# Shaping a nanobody against Gar1

An exposed protein surface poses a chemical problem: a binder must displace water from it without stranding polar groups or crowding its own loops. Here the target was the H/ACA RNA-protein complex protein Gar1 from Thermoprotei, possibly a single domain of it, and the binder was a 123-residue nanobody. All structures and binding effects described here were computed, not measured.

Target sequence: MEINNSILLFHTPGTFVEPLGKVLHVSKSGRLIIKAYTKPPPVNTIVFDENLDEIGFVYDVMGPVSSPYISVQVEKSKIKLENLVGRVVFIKLKKFKRRRRTHGR

Starting nanobody: QVQLVESGGGLAQAGGSLRLSCAASGRTEIIAVTAWFRQPPGKEREFVAAGARVKGGTYYADSVKGRFTISRDNAKNTVYLQMNSLKPEDTAVYYCAAKSYVGGLEPSEFAYWGQGTQVTVSS

Here is the predicted structure of the unmutated complex.
Amino acid sequence: MEINNSILLFHTPGTFVEPLGKVLHVSKSGRLIIKAYTKPPPVNTIVFDENLDEIGFVYDVMGPVSSPYISVQVEKSKIKLENLVGRVVFIKLKKFKRRRRTHGR
Amino acid sequence: QVQLVESGGGLAQAGGSLRLSCAASGRTEIIAVTAWFRQPPGKEREFVAAGARVKGGTYYADSVKGRFTISRDNAKNTVYLQMNSLKPEDTAVYYCAAKSYVGGLEPSEFAYWGQGTQVTVSS
Repeated sequence: MEINNSILLFHTPGTFVEPLGKVLHVSKSGRLIIKAYTKPPPVNTIVFDENLDEIGFVYDVMGPVSSPYISVQVEKSKIKLENLVGRVVFIKLKKFKRRRRTHGR
Repeated sequence: QVQLVESGGGLAQAGGSLRLSCAASGRTEIIAVTAWFRQPPGKEREFVAAGARVKGGTYYADSVKGRFTISRDNAKNTVYLQMNSLKPEDTAVYYCAAKSYVGGLEPSEFAYWGQGTQVTVSS
């Protein structure tokens, strides 16, 4: 049975995403260096590729406030990291961001 | 910040085809969704089709499924609406709209709008 992903993508708030930025290069330590399009999200924010597959998390935020850069620690990727260069990566929209099931606090 | 310009509208016969273009300029990198809306004569604006910047991110109104196709040329920052098997009921002003997140398709969610292009389909 096919699930209509297009309906879920546009009508289910928990699936809403926004572009974080474009991948500029892969660092020596194997992290993605992203030119952020908007205000950077917090460290540890989960990052998705263009297939909406989770690939890692925001490791660090760098550069001037007016032109921020983001380092992403990759944990898994179906796409070779070199092939992500030039592509856009995504985060969940803050209002609809899914929370990890941790029980702190 | 983002400007949208539609083109490609005009007069078509029933059963014919037209291709609309929505050219984006300015801060186009922030666009996550581009959508087409239309306003038929004397009616309210209605959703036609949307394309998101993610895989499988297309969605169509039931009235146009199978006849209209949305597509994108990222190098040209242009979104297209291929309209086949046109009907007189497709007569409307077509608007291109864009927003910076993948989410709902209500007109109020779209921050950027083109001027509209007239499509007229005669029998």

Numbering runs sequentially along each chain and follows no antibody scheme. Each trial mutated the baseline, meaning the best nanobody so far, and was compared with it.

## The three CDR loops

Trial 1 changed arginine 27 to serine and glycine 57 to isoleucine, and predicted affinity fell sharply. Binder Arg27 had hydrogen-bonded to the backbone of target Tyr37, while Gly57 lay just within reach of target Leu9 and Phe10. The variant could not be placed reliably. A lost hydrogen bond or crowding by isoleucine could have been responsible.

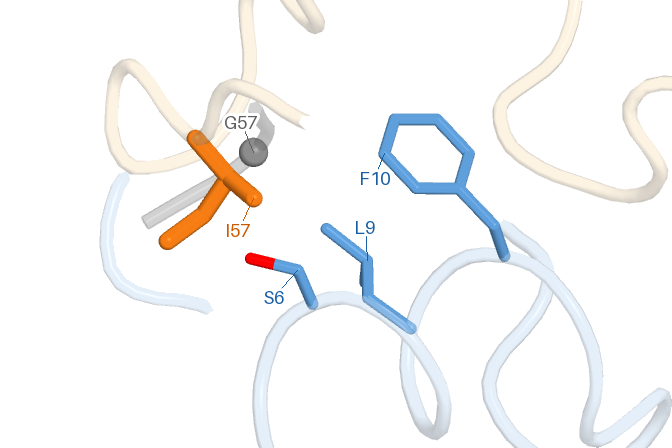
Glycine 57 to isoleucine near target Ser6, Leu9 and Phe10, with the old side chain gray, the new one orange and target residues blue. Dashes in these pictures mark polar contacts in a single prediction; the text counts only contacts that most of the models share.

For trial 2, lysine 55 to glycine with leucine 105 to phenylalanine, the computed verdict was strongly unfavorable. Binder Lys55 had shared a backbone hydrogen bond with target Glu50 and touched Asn51, and Leu105 had rested against target Phe10. No convincing complex emerged. Glycine may have loosened CDR2, or the larger ring may not have fitted.

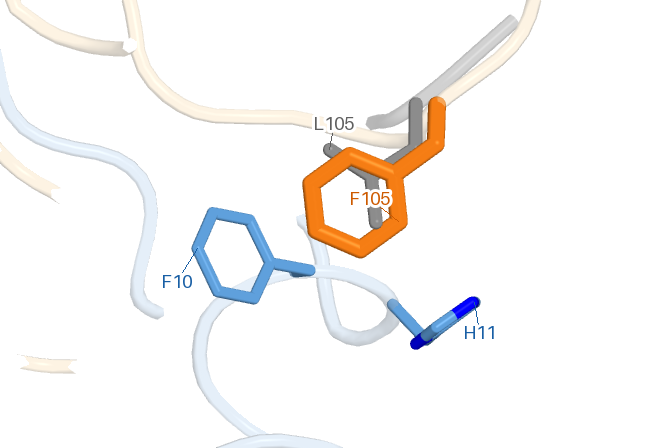
Leucine 105 to phenylalanine near target Phe10 and His11, with the variant laid onto the earlier design's pose.

When trial 3 changed glycine 103 to aspartate, predicted binding declined steeply and the binding mode became uncertain. This CDR3 glycine had grazed target Phe10 and Phe16. A carboxylate is costly to strip of water and probably suited these aromatic neighbors poorly.

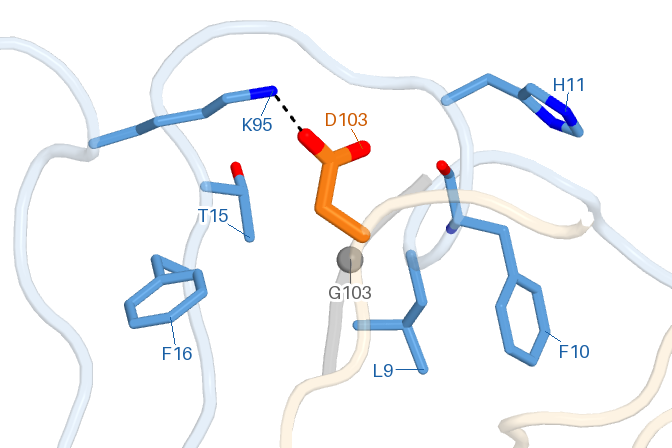
Glycine 103 to aspartate, with target residues including Phe10, Phe16 and Lys95.

In trial 4, tyrosine 101 to valine with glycine 104 to valine, the modelled interaction was greatly weakened. Binder Tyr101 had lain against target Glu18 and Leu93, and Gly104 had skimmed target Phe10 and Phe16. With no dependable arrangement to inspect, the loss of a ring could not be separated from the addition of a branched side chain.

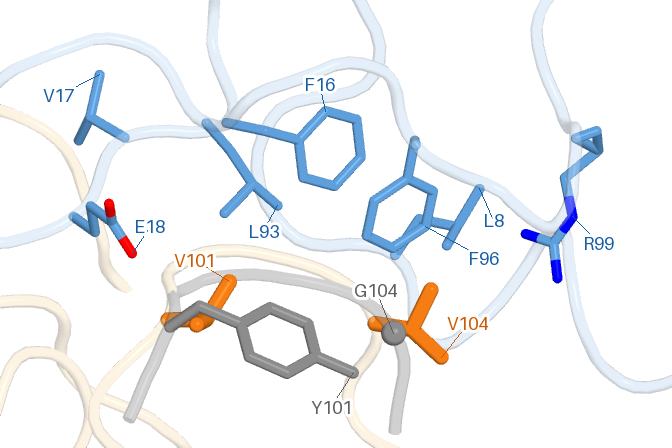
Tyrosine 101 to valine and glycine 104 to valine, with target residues including Phe16, Glu18 and Leu93.

## Binder positions 56 and 104

Trial 5, glycine 56 to histidine with glycine 104 to proline, was predicted to bind better than the baseline. Position 56 traded a backbone hydrogen bond to target Ser6 for contact with Glu2. Binder Pro104 settled against target Phe16, and binder Val102 gained contact with target Phe10. Proline offers a nonpolar ring and restricts the backbone, both plausible benefits here, although the mutations were not separated. Both were carried forward.

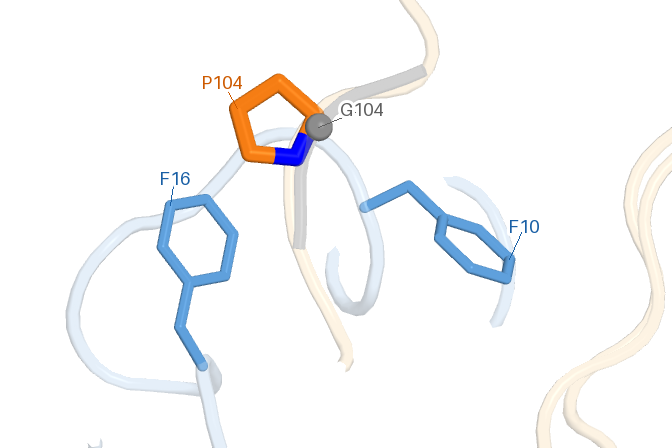
Glycine 104 to proline beside target Phe10 and Phe16.

Trial 6 changed histidine 56 to glycine and proline 104 to asparagine, and the predicted hold loosened. Position 56 left target Glu2 and only brushed Ser6, while binder Asn104 made marginal contact with target Phe10 and Phe16. Binder Tyr101 gained contact with target Glu18, but this evidently did not compensate.

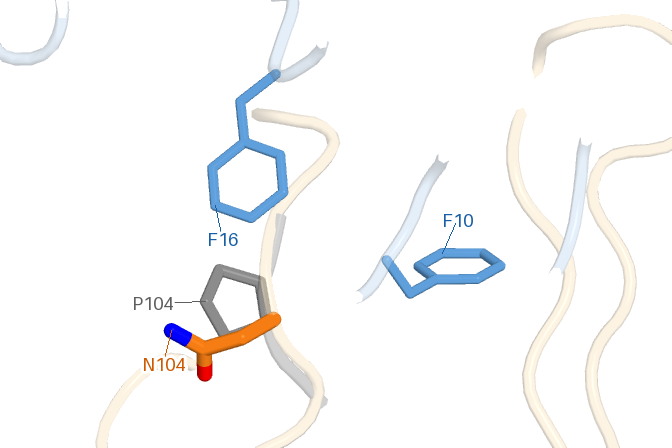
Proline 104 to asparagine beside target Phe10 and Phe16.

## Around target Phe10, Phe16 and Leu93

In trial 7, tyrosine 59 to leucine with tyrosine 101 to phenylalanine, predicted affinity went up. Binder Leu59 kept contact with target Ile7 and Phe10 but not His11, and Phe101 stayed against target Leu93. Binder Lys55 reached target Leu52, while Val102 lost target Phe10. Each mutation removed a hydroxyl near hydrophobic groups, which may have eased burial. The pair entered the baseline.

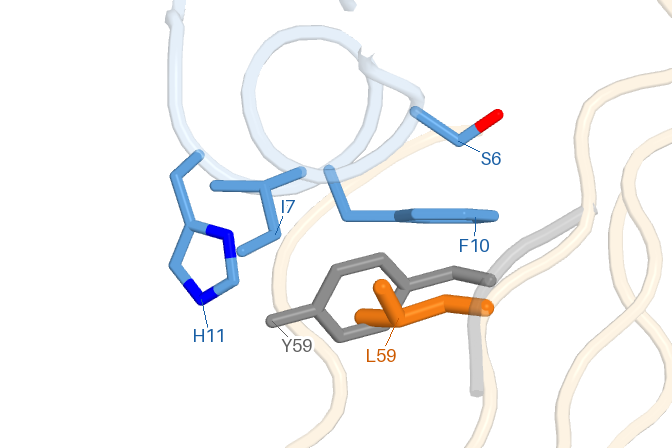
Tyrosine 59 to leucine near target Ser6, Ile7, Phe10 and His11.

For trial 8, alanine 50 to serine with phenylalanine 101 to serine, the computed verdict was heavily unfavorable, and no trustworthy complex formed. Binder Ala50 had lightly touched target Phe10, and Phe101 had covered target Leu93. Both mutations put small polar groups beside nonpolar partners, so either could have done the damage.

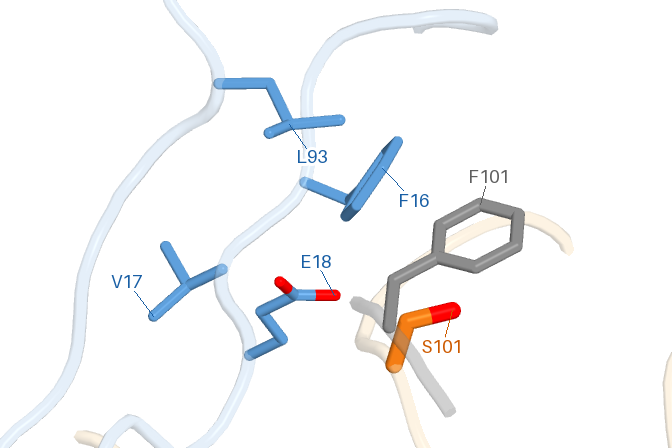
Phenylalanine 101 to serine near target Phe16, Val17, Glu18 and Leu93.

When trial 9 changed valine 33 to isoleucine, predicted binding declined drastically. This CDR1 residue met target Phe10 both before and after, so the contacts did not explain the loss. The space may simply have been too tight for an extra methylene group.

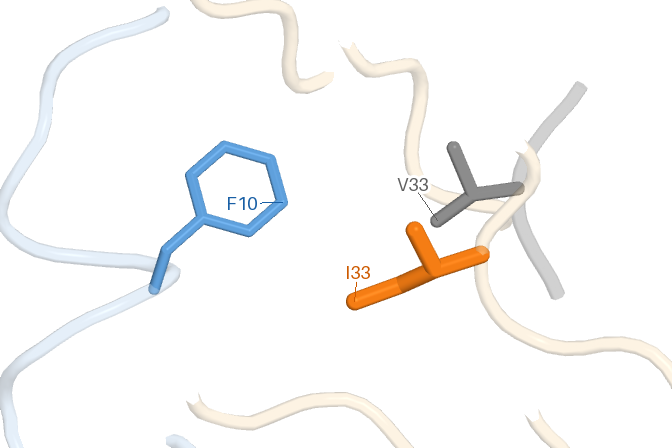
Valine 33 to isoleucine beside target Phe10.

In trial 10, valine 33 to alanine with phenylalanine 101 to tyrosine, the modelled interaction was weakened. Binder Ala33 no longer held target Phe10, while Tyr101 retained target Leu93. Elsewhere, binder His56 engaged target Asn5 and Ser6 and Val102 regained target Phe10, but binder Val54 and Lys55 lost target Glu50 and Leu52, respectively. Alanine was perhaps too short, although the restored hydroxyl may also have mattered.

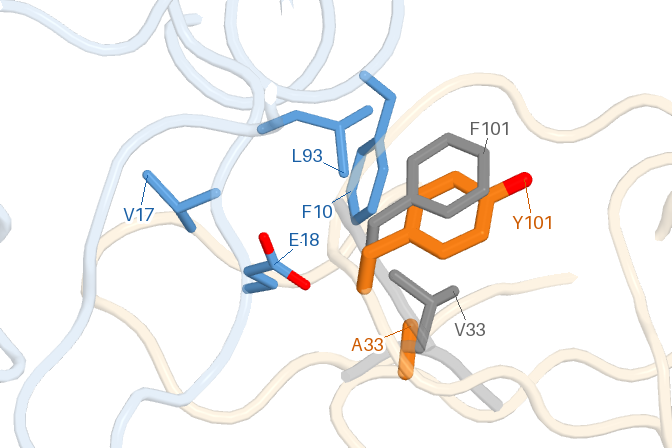
Phenylalanine 101 to tyrosine and valine 33 to alanine, with target Phe10, Val17, Glu18 and Leu93.

Trial 11, glutamate 29 to glutamine with proline 104 to methionine, was predicted to bind worse than the baseline. Position 29 still met target Tyr37, and position 104 still met target Phe16. The unchanged contacts left the cause open, with the lost charge and the lost rigidity both candidates.

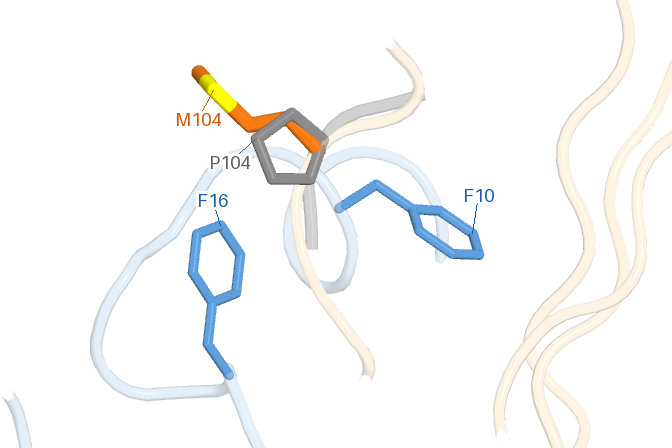
Proline 104 to methionine beside target Phe10 and Phe16.

## The target's N-terminal helix and neighboring strands

Trial 12 changed serine 100 to asparagine, and the predicted hold was about as tight as before. Both small polar residues only skirted target Glu18 and Pro19, suggesting little direct role in binding. Serine was retained.

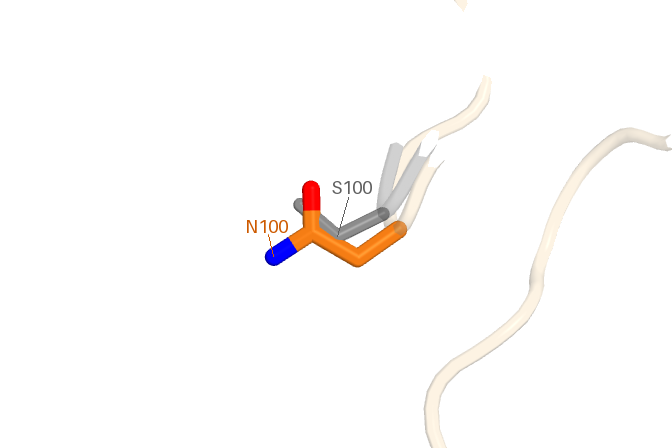
Serine 100 to asparagine, with no target residue close enough to be drawn.

In trial 13, histidine 56 to threonine, predicted affinity stayed about the same. Neither residue made lasting contact with the target, though binder Val54 gained target Val17. Histidine remained, but its dispensability hinted that proline had mattered more in trial 5.

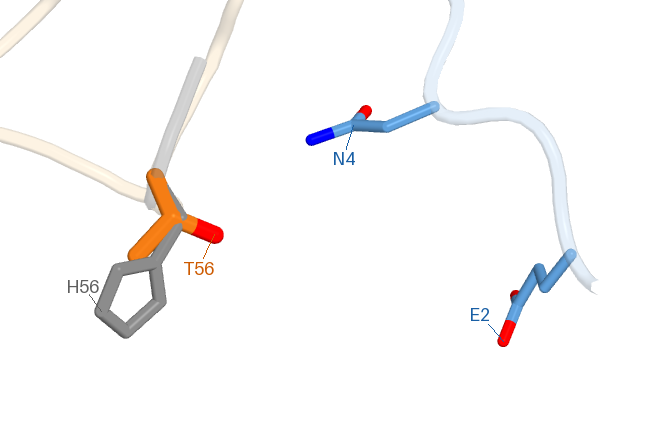
Histidine 56 to threonine near target Glu2 and Asn4.

For trial 14, glycine 57 to glutamine with threonine 58 to aspartate, the computed verdict was unfavorable. Where glycine had made only glancing contact, binder Gln57 touched target Asn5 and Ser6 and hydrogen-bonded to the Ser6 backbone. Position 58 kept its backbone hydrogen bond to that serine, and binder Val54 exchanged target Glu50 for Val17. The added contacts may not have repaid the cost of loop strain or desolvation.

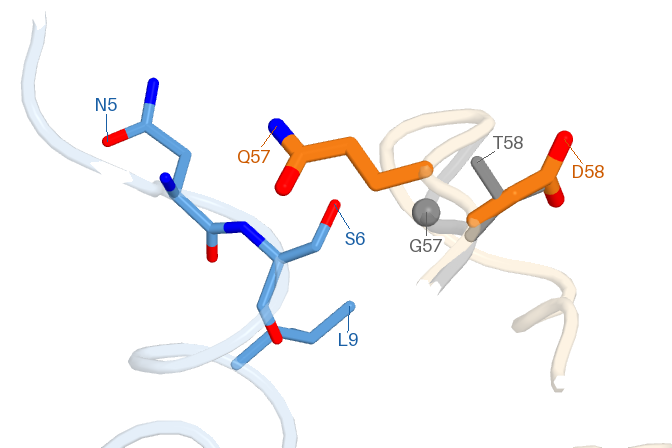
Glycine 57 to glutamine and threonine 58 to aspartate near target Asn5, Ser6 and Leu9.

When trial 15 changed arginine 53 to leucine, predicted binding improved. Arginine had leaned on target Phe90, whereas leucine reached both Val88 and Phe90, probably matching this hydrophobic strand without burying a charge. Binder His56 gained hydrogen bonds to target Asn5 and Ser6, while binder Lys55 and Leu59 lost target Leu52 and Ile7, respectively. Leu53 joined the baseline.

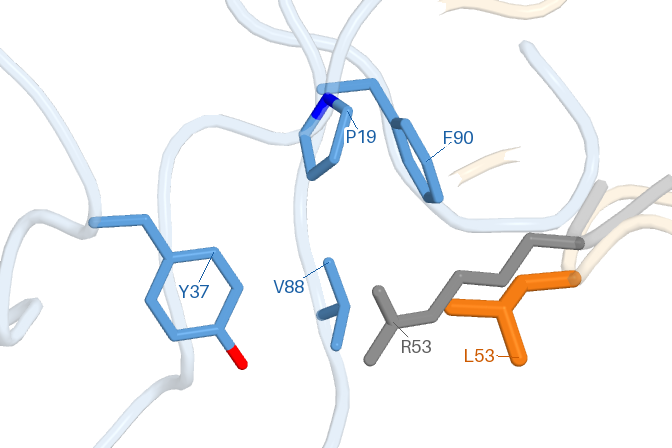
Arginine 53 to leucine near target Pro19, Tyr37, Val88 and Phe90.

In trial 16, serine 100 to histidine, the modelled interaction was weakened. Position 100 remained at the fringe of target Glu18 and Pro19, but the contacts just gained by binder His56 vanished, and those of Lys55 and Leu59 returned. The bulkier ring may have acted indirectly by shifting the binder.

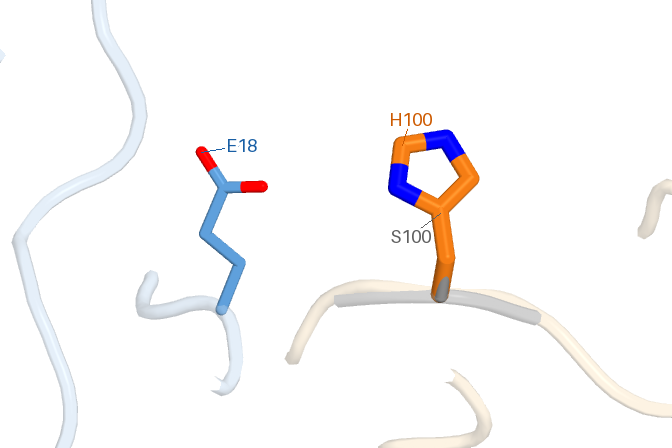
Serine 100 to histidine near target Glu18.

Trial 17, arginine 27 to tyrosine, was predicted to bind worse than the baseline. The hydrogen bond to the target Tyr37 backbone disappeared, and tyrosine found no stable partner. Binder Glu29 lost target Tyr37 and His56 lost target Asn5, while binder Ile30 moved against target Pro19, Gly21 and Tyr37. Arginine's long hydrogen-bond donor had apparently helped position CDR1.

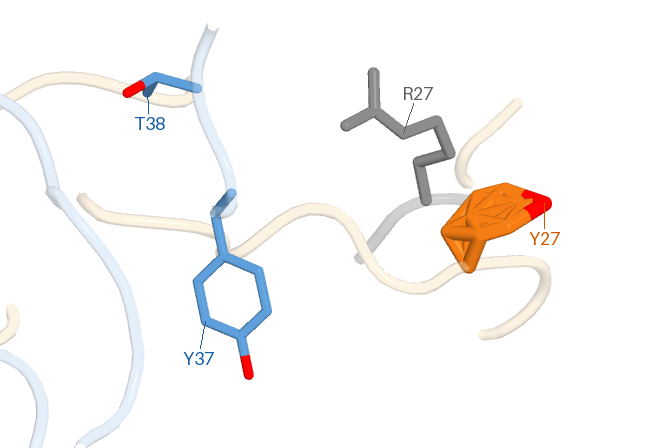
Arginine 27 to tyrosine near target Tyr37 and Thr38.

Trial 18 changed alanine 52 to phenylalanine and leucine 105 to glutamine, and the predicted hold became far looser. Both original residues had pressed against target Phe10, and the variant had no well-defined placement. Excess bulk on one side or a polar amide on the other could explain this.

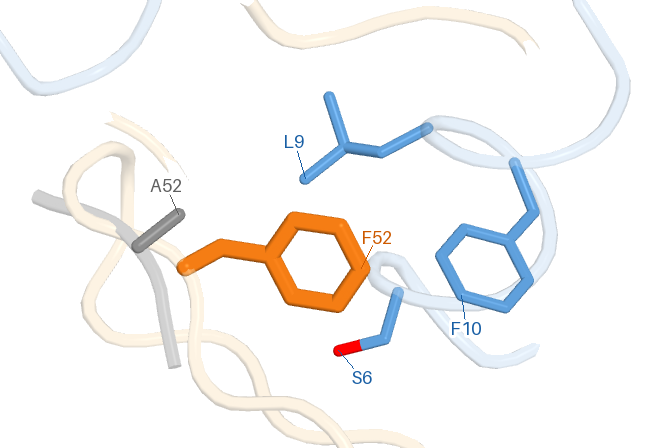
Alanine 52 to phenylalanine near target Ser6, Leu9 and Phe10.

## The interface as a whole

The best design came from trial 15 and carried Leu53, His56, Leu59, Phe101 and Pro104. Its interface was modelled with confidence, and its predicted binding was far better than that of the starting nanobody.

Final nanobody: QVQLVESGGGLAQAGGSLRLSCAASGRTEIIAVTAWFRQPPGKEREFVAAGALVKHGTLYADSVKGRFTISRDNAKNTVYLQMNSLKPEDTAVYYCAAKSFVGPLEPSEFAYWGQGTQVTVSS

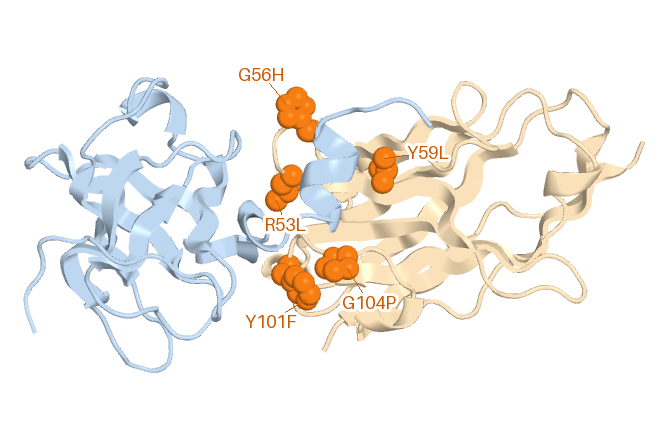
The final complex, with the target pale blue, the binder pale orange and side chains that differ from the start as orange spheres.

The predictions favored a close, nonpolar enclosure of target Phe10 by binder Val33, Ala52, Leu59, Val102 and Leu105. Around it, they favored binder Leu53 against target Val88 and Phe90 and, on the evidence of paired mutations, an aromatic ring at 101 against target Leu93 and proline at 104 against target Phe16. Binder Val54 added hydrophobic contact with target Leu9, Leu52 and Phe90.

Hydrogen bonds completed the modelled interface: binder Arg27 reached the target Tyr37 backbone, and the backbones of binder Lys55, Thr58 and Val102 engaged target Glu50, Ser6 and Val17, respectively. Position 56 accepted histidine or threonine, and position 100 a small polar residue.

The predictions argued against extra bulk at binder positions 33 and 100, aspartate at 103 and the loss of Arg27. Less directly, they also discouraged replacing binder Gly57 or putting large rings or polar groups beside target Phe10.